Mutational analysis of a nanobody designed against a Paenibacillus DUF2642 protein

The target is a DUF2642 domain-containing protein from Paenibacillus.

Target sequence: MSFEQLLSTHIGRTIEVFLANEFFSGQLLSVNNGTFTINFVDSYSSTQLTILIQSVEYLRVLLIFP

Starting nanobody, numbered sequentially rather than by an antibody scheme: QVQLVESGGGLVQAGGSLRLSCAASGFTAGLATIAWYRQAPGKEREWVAAIFPDGGFTKYADSVKGRFTISRDNAKNTVYLQMNSLKPEDTAVYYCYVNYYGSYWGQGTQVTVSA

This is the structural model for those sequences.
């Protein structure tokens, strides 16, 4: 199973994504063609961000909680 | 009710130090990733540092590596940002952040570094 395929099994979950100088945490919305899209919320807006899988330095899927 | 409250900001000369605190309530800070961001006037908010749950693995933006240290005191449910060797470029409002069944931000604390 590729990383892209594995990530797709977590659509709907919250993920934490670290790039070289960025941190984003949001709900995974979609995974397509070497990219994925999250809903990132800052203090004044909600933004969909599309991120290249190859740019990710570290990613956590927040599994769950009772 | 999830809340984050920052404190410890102030005015300091270049080369000086400050320690910021992020007091968390409504969740256990040790079980979540807590991050610091900052926003200077007229600029977009930028990530500064993060501390992971449990063992406290940490990550930093390049601009602060070696000068800032993020840490956690689980007994006080509080995350700290120790800022050393401060530069005028570090002047900003500093915010702590958590995504814990929703995104939560603190109100921010102003750090001003004079030349």
């Amino acid at each position: 199973m590729s990383f892209e395929q594995l990530l797709s099994t977590h659509i709907g979950r919250t993920i934490e994504v670290f790039l070289a100088n960025e941190f984003f945490s949001g709900q995974l919305l979609s995974v397509n063609n070497g990219t994925f899209t999250i809903n990132f919320v800052d203090s004044y807006s909600s933004t969909q961000l599309t991120i290249l899988i190859q740019s990710v330095e570290y990613l956590r899927v927040l599994l769950i909680f009772p | 009710q999830v809340q984050l409250v920052e404190s410890g900001g102030g005015l300091v000369q270049a080369g000086g130090s400050l320690r910021l605190s992020c007091a968390a309530s409504g969740f256990t800070a040790g079980l979540a990733t807590i991050a610091w961001y900052r926003q200077a006037p007229g600029k977009e908010r930028e990530w500064v540092a993060a501390i992971f749950p449990d063992g406290g693995f940490t990550k930093y933006a390049d601009s602060v590596k070696g000068r800032f240290t993020i840490s956690r005191d689980n007994a006080k449910n509080t995350v700290y940002l120790q800022m050393n060797s401060l530069k005028p470029e570090d002047t900003a409002v500093y915010y702590c952040y958590v995504n814990y069944y929703g995104s939560y931000w603190g109100q921010g604390t102003q750090v001003t570094v004079s030349a």

All structures and binding outcomes described here come from computation, not from experimental measurement.

The first variant, N99Y, has a weaker modelled interaction than the starting design, which remains the running best. In the binder's CDR3, N99 touches and hydrogen-bonds to target S25. With tyrosine no reliable binding pose emerges, suggesting that the ring is too bulky for this site.

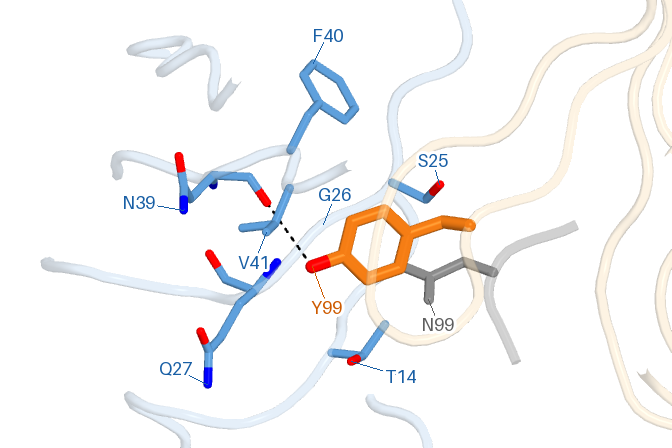
N99Y near target S25, G26 and V41, with the old side chain in gray, the new one in orange and target residues in blue. Here and below, any dashes link polar atoms that lie close in one sampled model; the text goes by what most predictions agree on, which may be fewer bonds.

With F52Y/N99D/S103N, the modelled interface deteriorates sharply. Before mutation, F52 in the binder's CDR2 lies against target F18, Y58 and R60, N99 bonds to target S25, and S103 in CDR3 touches target V41. The variant's placement is uncertain, and no single mutation can be blamed.

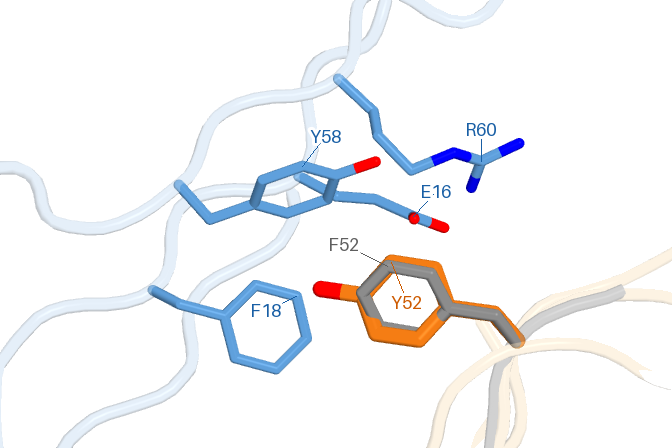
F52Y, laid onto the earlier design's pose, beside target E16, F18, Y58 and R60.

S103L makes the modelled interaction much weaker. The serine's contact with target V41 gives way to a complex with no dependable orientation. Although leucine might seem a natural partner for valine, this site may disfavor a branched side chain that cannot form hydrogen bonds.

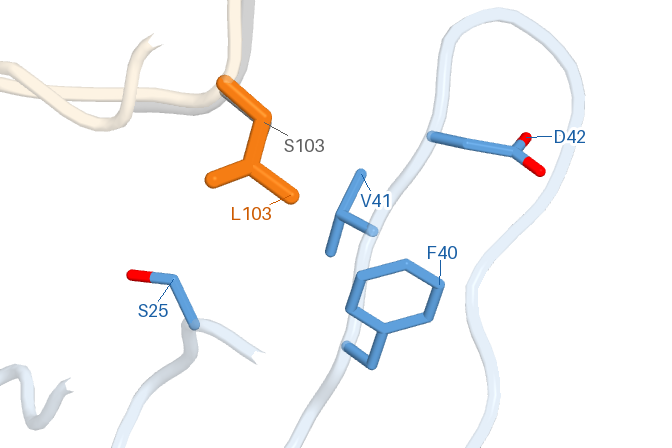
S103L with target S25, F40, V41 and D42.

The modelled interface deteriorates under K59V. At this CDR2 position, valine touches target F18 just as lysine does, and binder Y101 gains contact with target I64. These contacts do not explain the decline, though lysine's longer reach may matter.

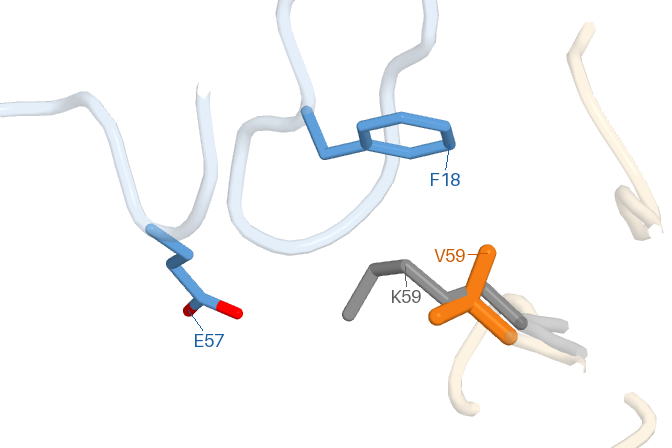
K59V with target F18 and E57.

F52L/N99V leaves the modelled interface essentially unchanged, and the starting design stays the running best. Binder L52 keeps the phenylalanine's contacts with target F18, Y58 and R60. V99 still touches target S25 without the hydrogen bond, while binder T33 gains target F23. Neither the ring nor that bond appears indispensable in this combination.

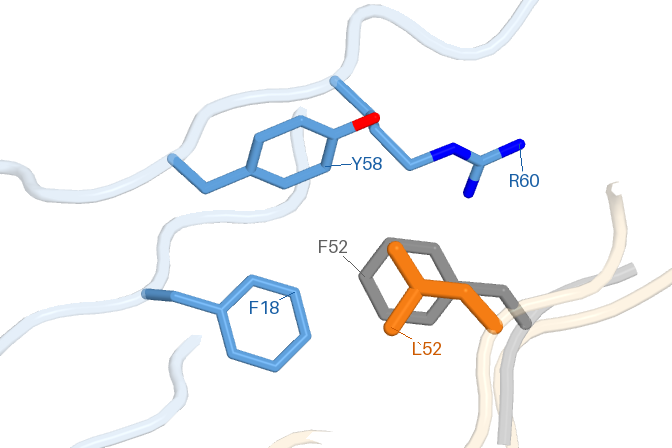
F52L with target F18, Y58 and R60.

For F52Y/K59A/S103I, the modelled interaction is far weaker. The original binder residues contact target F18, Y58, R60 and V41, but the variant cannot be placed reliably. Isoleucine at 103 may share leucine's difficulty, although its effect is not isolated.

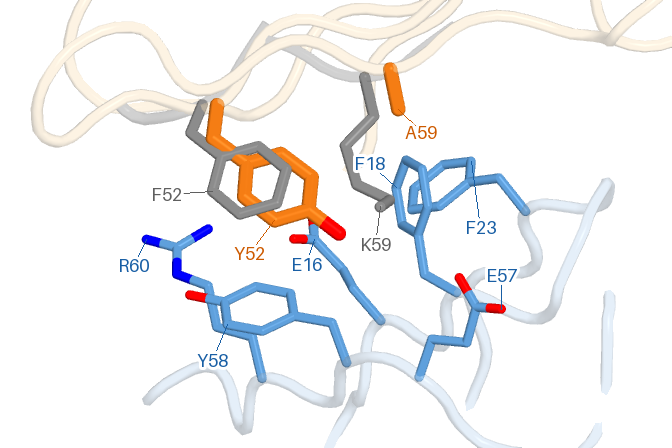
F52Y and K59A near target F18, E57, Y58 and R60.

T33R causes a large deterioration of the modelled interface. T33, in the binder's CDR1, hydrogen-bonds to target E16 and R60, and its replacement leaves the pose unresolved. Arginine could in principle pair with the glutamate, but it probably crowds a site suited to a short hydroxyl group and brings positive charge close to R60.

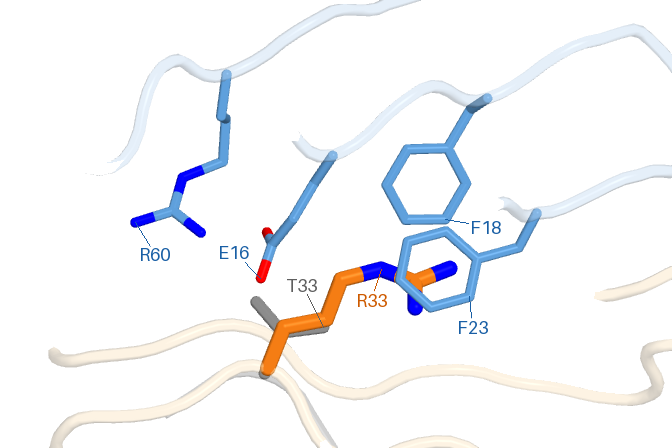
T33R, laid onto the earlier design's pose, beside target E16, F18, F23 and R60.

Under A35D/P53I/S103R, the modelled interaction becomes much weaker. Binder A35, P53 and S103 originally touch target F23, R60 and V41, respectively, whereas the variant finds no convincing orientation. Burying an aspartate against phenylalanine is likely to be costly, but any of the mutations could be responsible.

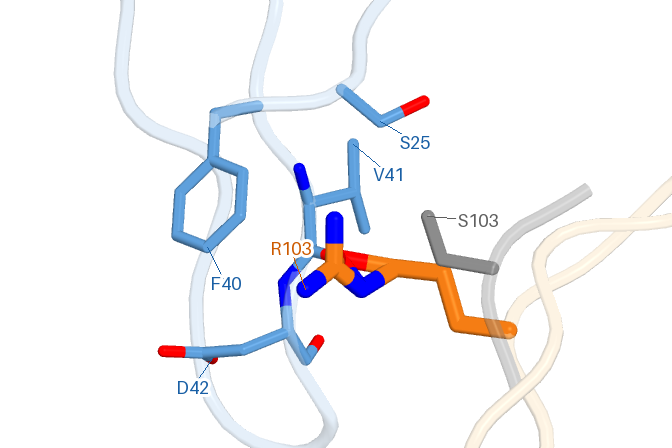
S103R with target S25, F40, V41 and D42.

With S103Q, the modelled interface improves, and this variant becomes the running best. Where serine only touches target V41, glutamine also lies against F40 and hydrogen-bonds to the backbone of N39 and V41. Binder framework residue W105 gains contact with target F40 and a bond to the V41 backbone. Glutamine seems to combine the reach and polarity needed along this strand.

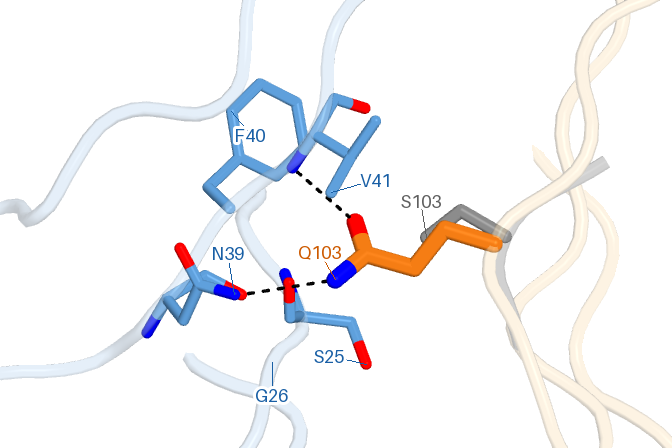
S103Q with target N39, F40 and V41.

Adding A32Y makes the modelled interaction weaker. The CDR1 alanine has no consistent target contact, whereas tyrosine reaches target F65, and binder K59 gains target Y58. The added contacts offer no explanation for the loss.

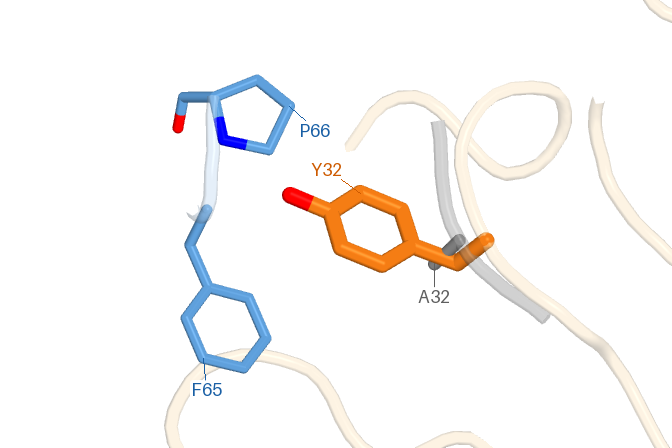
A32Y with target F65 and P66.

The modelled interface deteriorates with T33S/F52L/P53N. Binder S33 still bonds to target E16 but loses threonine's bond to R60 and contact with F23. L52 keeps the phenylalanine's partners, while N53 only grazes target R60. Elsewhere, binder W47 loses target F18 and binder Y101 gains target T14 and L62. A looser hold on R60 is a plausible cause, though the mutations are not separated.

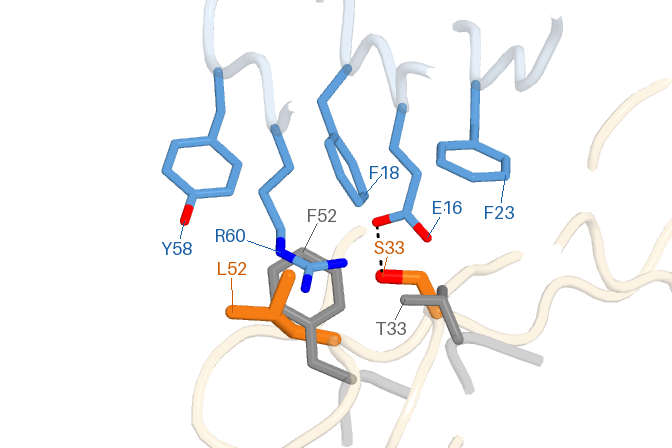
T33S and F52L with target E16, F18, F23, Y58 and R60.

Y97W yields a far weaker modelled interaction. In the running best, this CDR3 tyrosine rests against target F23, S25 and F40 and bonds to the S25 backbone. Tryptophan leaves the complex without a settled pose, perhaps because its larger ring system does not fit among these residues.

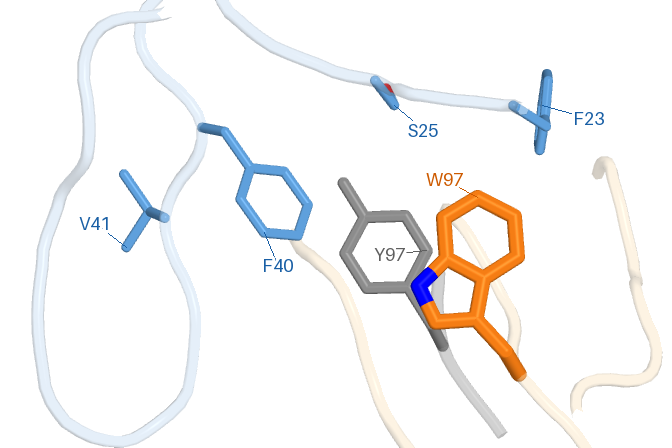
Y97W with target F23, S25, F40 and V41.

When Q103N is introduced, the modelled interface deteriorates. Asparagine keeps contact with target F40 and a backbone-to-backbone bond with V41, but loses the bond to N39. Binder W105 loses its hold on target F40 and V41, and binder Y97 its bond to target S25. The amide, one methylene closer to the main chain, probably falls short.

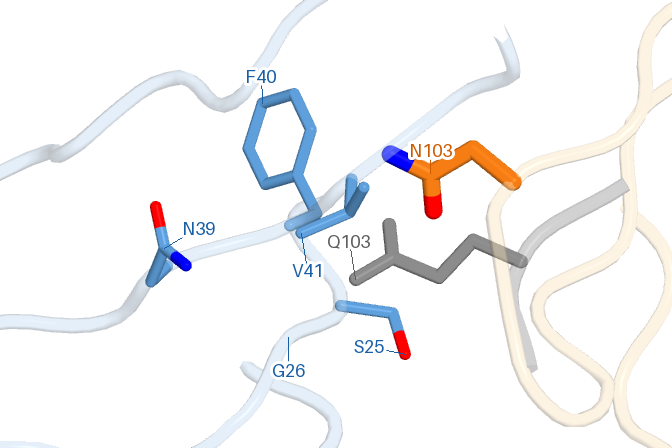
Q103N with target N39, F40 and V41.

A32Y/F52V makes the modelled interaction stronger and joins S103Q in the running best. Binder Y32, like the alanine, has no consistent contact here. V52 keeps target F18 and R60 but gives up Y58, which binder F57 now touches. Binder K59 engages target E57 and the L19 backbone, while binder Y97 loses target S25 and F40. Since A32Y alone is unfavorable, the gain probably comes from the smaller valine letting CDR2 settle differently, or from the pairing itself.

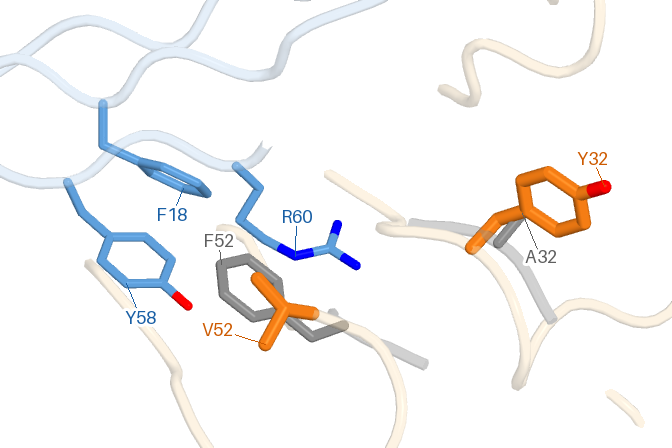
F52V and A32Y, shown with target F18, Y58 and R60.

K59F makes little difference to the modelled interface and is not carried forward. Phenylalanine keeps target F18 and takes over Y58 from binder F57, but gives up lysine's salt bridge to E57 and bond to the L19 backbone. Binder D54 gains a salt bridge to target R60. These exchanges may roughly cancel.

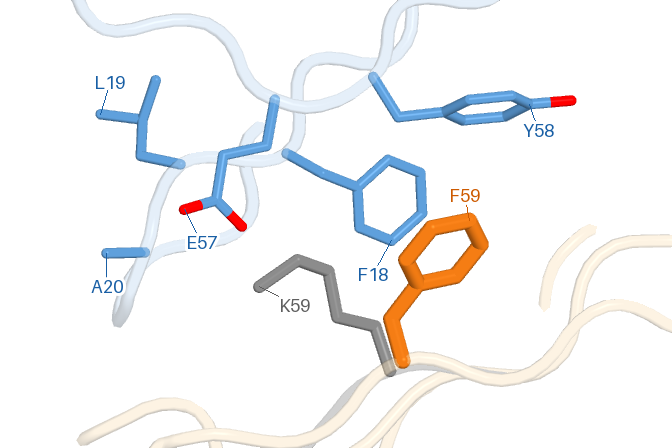
K59F with target F18, L19, E57 and Y58.

The modelled interaction is much weaker with P53Q. The CDR2 proline rests against target R60, which glutamine hardly reaches. Losing this contact together with proline's restraint on the loop, with no compensating attraction, may account for the decline.

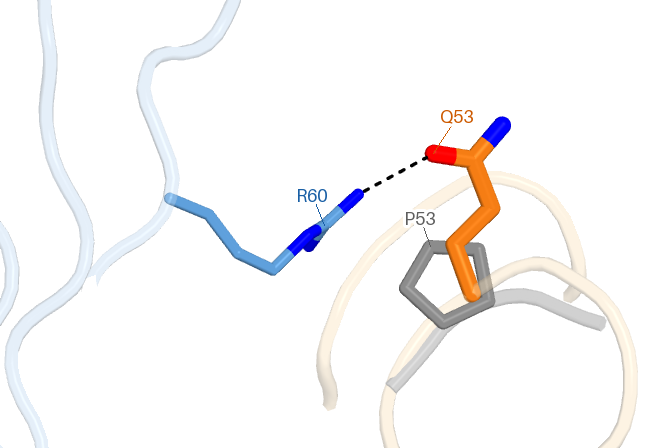
P53Q with target R60.

With P53E/Y100R/Y101R, the modelled interface improves, and the running best takes all three mutations. Binder E53 replaces proline's contact with a salt bridge to target R60. In CDR3, R100 brushes target F65 where tyrosine had no regular partner, and R101 trades faint contacts with target I64 and F65 for a bond to the P66 backbone. Binder L31 and Y32 also engage P66, while binder V52 loses target F18. The contrast with P53Q suggests that charge matters at 53, but no mutation here is isolated.

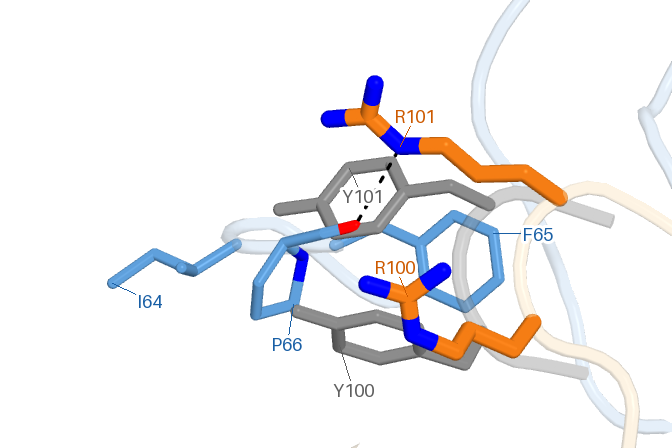
Y101R and Y100R with target I64, F65 and P66.

G30E/G56S/G102R leaves the modelled interaction about as strong as before and is not retained. Binder positions 30 and 56 have no regular target contact before or after. In CDR3, R102 lies against target V41 and S43, where glycine only skims V41, but binder Y32 loses its bond to the target P66 backbone.

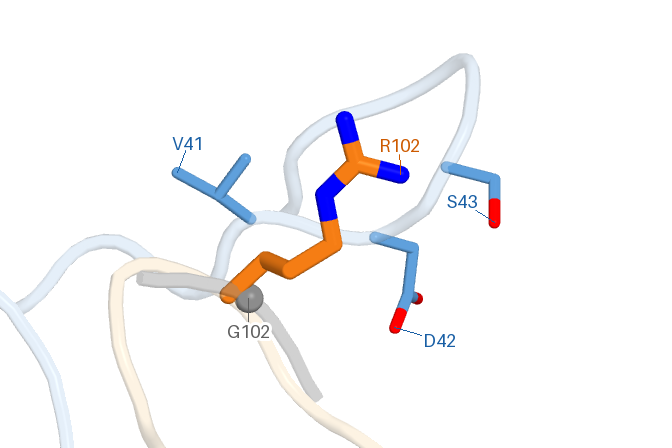
G102R with target V41, D42 and S43.

For G102R alone, the modelled interface holds about level, so the running best stands. Arginine again reaches target V41 and S43, and this time binder R101 loses its bond to target P66. The new contact may be offset by a loosened grip on the target's C-terminus.

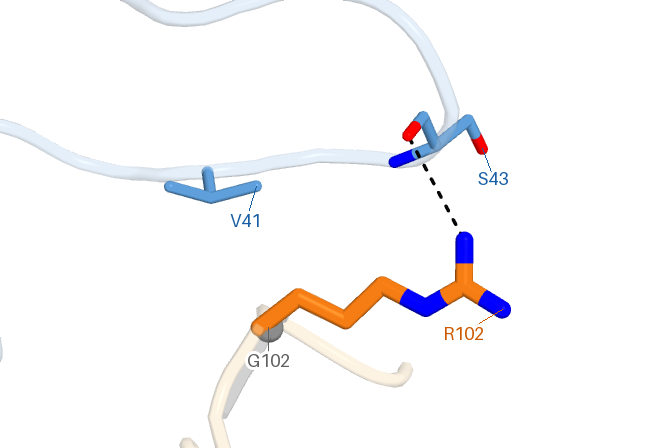
G102R with target V41 and S43.

The best design overall carries A32Y/F52V/P53E/Y100R/Y101R/S103Q. Its modelled interaction is far stronger than that of the starting design, and its interface is predicted with confidence.

Final sequence: QVQLVESGGGLVQAGGSLRLSCAASGFTAGLYTIAWYRQAPGKEREWVAAIVEDGGFTKYADSVKGRFTISRDNAKNTVYLQMNSLKPEDTAVYYCYVNRRGQYWGQGTQVTVSA

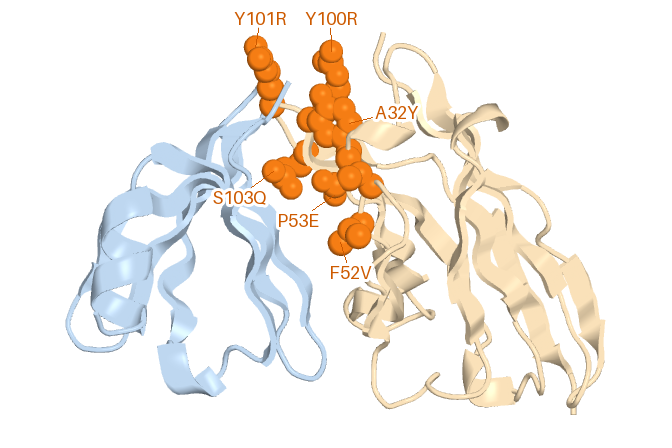
The whole final complex, with the target in pale blue, the binder in pale orange and side chains that differ from the start as orange spheres.

The predictions favor a binder that covers the target's exposed aromatic residues and pairs with the polar groups around them. Target F18 and F23 form the hydrophobic center, covered by binder A35, W47, A50, F57 and Y97. Around it, binder Y37 bonds to the target F23 backbone, binder D62 to target N21, and binder N99 to target S25. The target's charged residues are met by a short hydroxyl side chain at binder position 33 for E16 and R60, an acidic one at 53 for R60, and lysine at 59 for E57, although phenylalanine does about as well at 59. Valine suits binder position 52, at least alongside Y32. Glutamine is the favored residue at 103, though only its contact with target F40 persists in the final model. Binder L31, Y32 and R101 hold the target's terminal P66.

The predictions disfavor bulky replacements at binder positions 33, 97 and 99, leucine or the shorter asparagine at 103, valine at 59 and glutamine at 53. Extra contact at the periphery, as with G102R, does not by itself improve the modelled interface.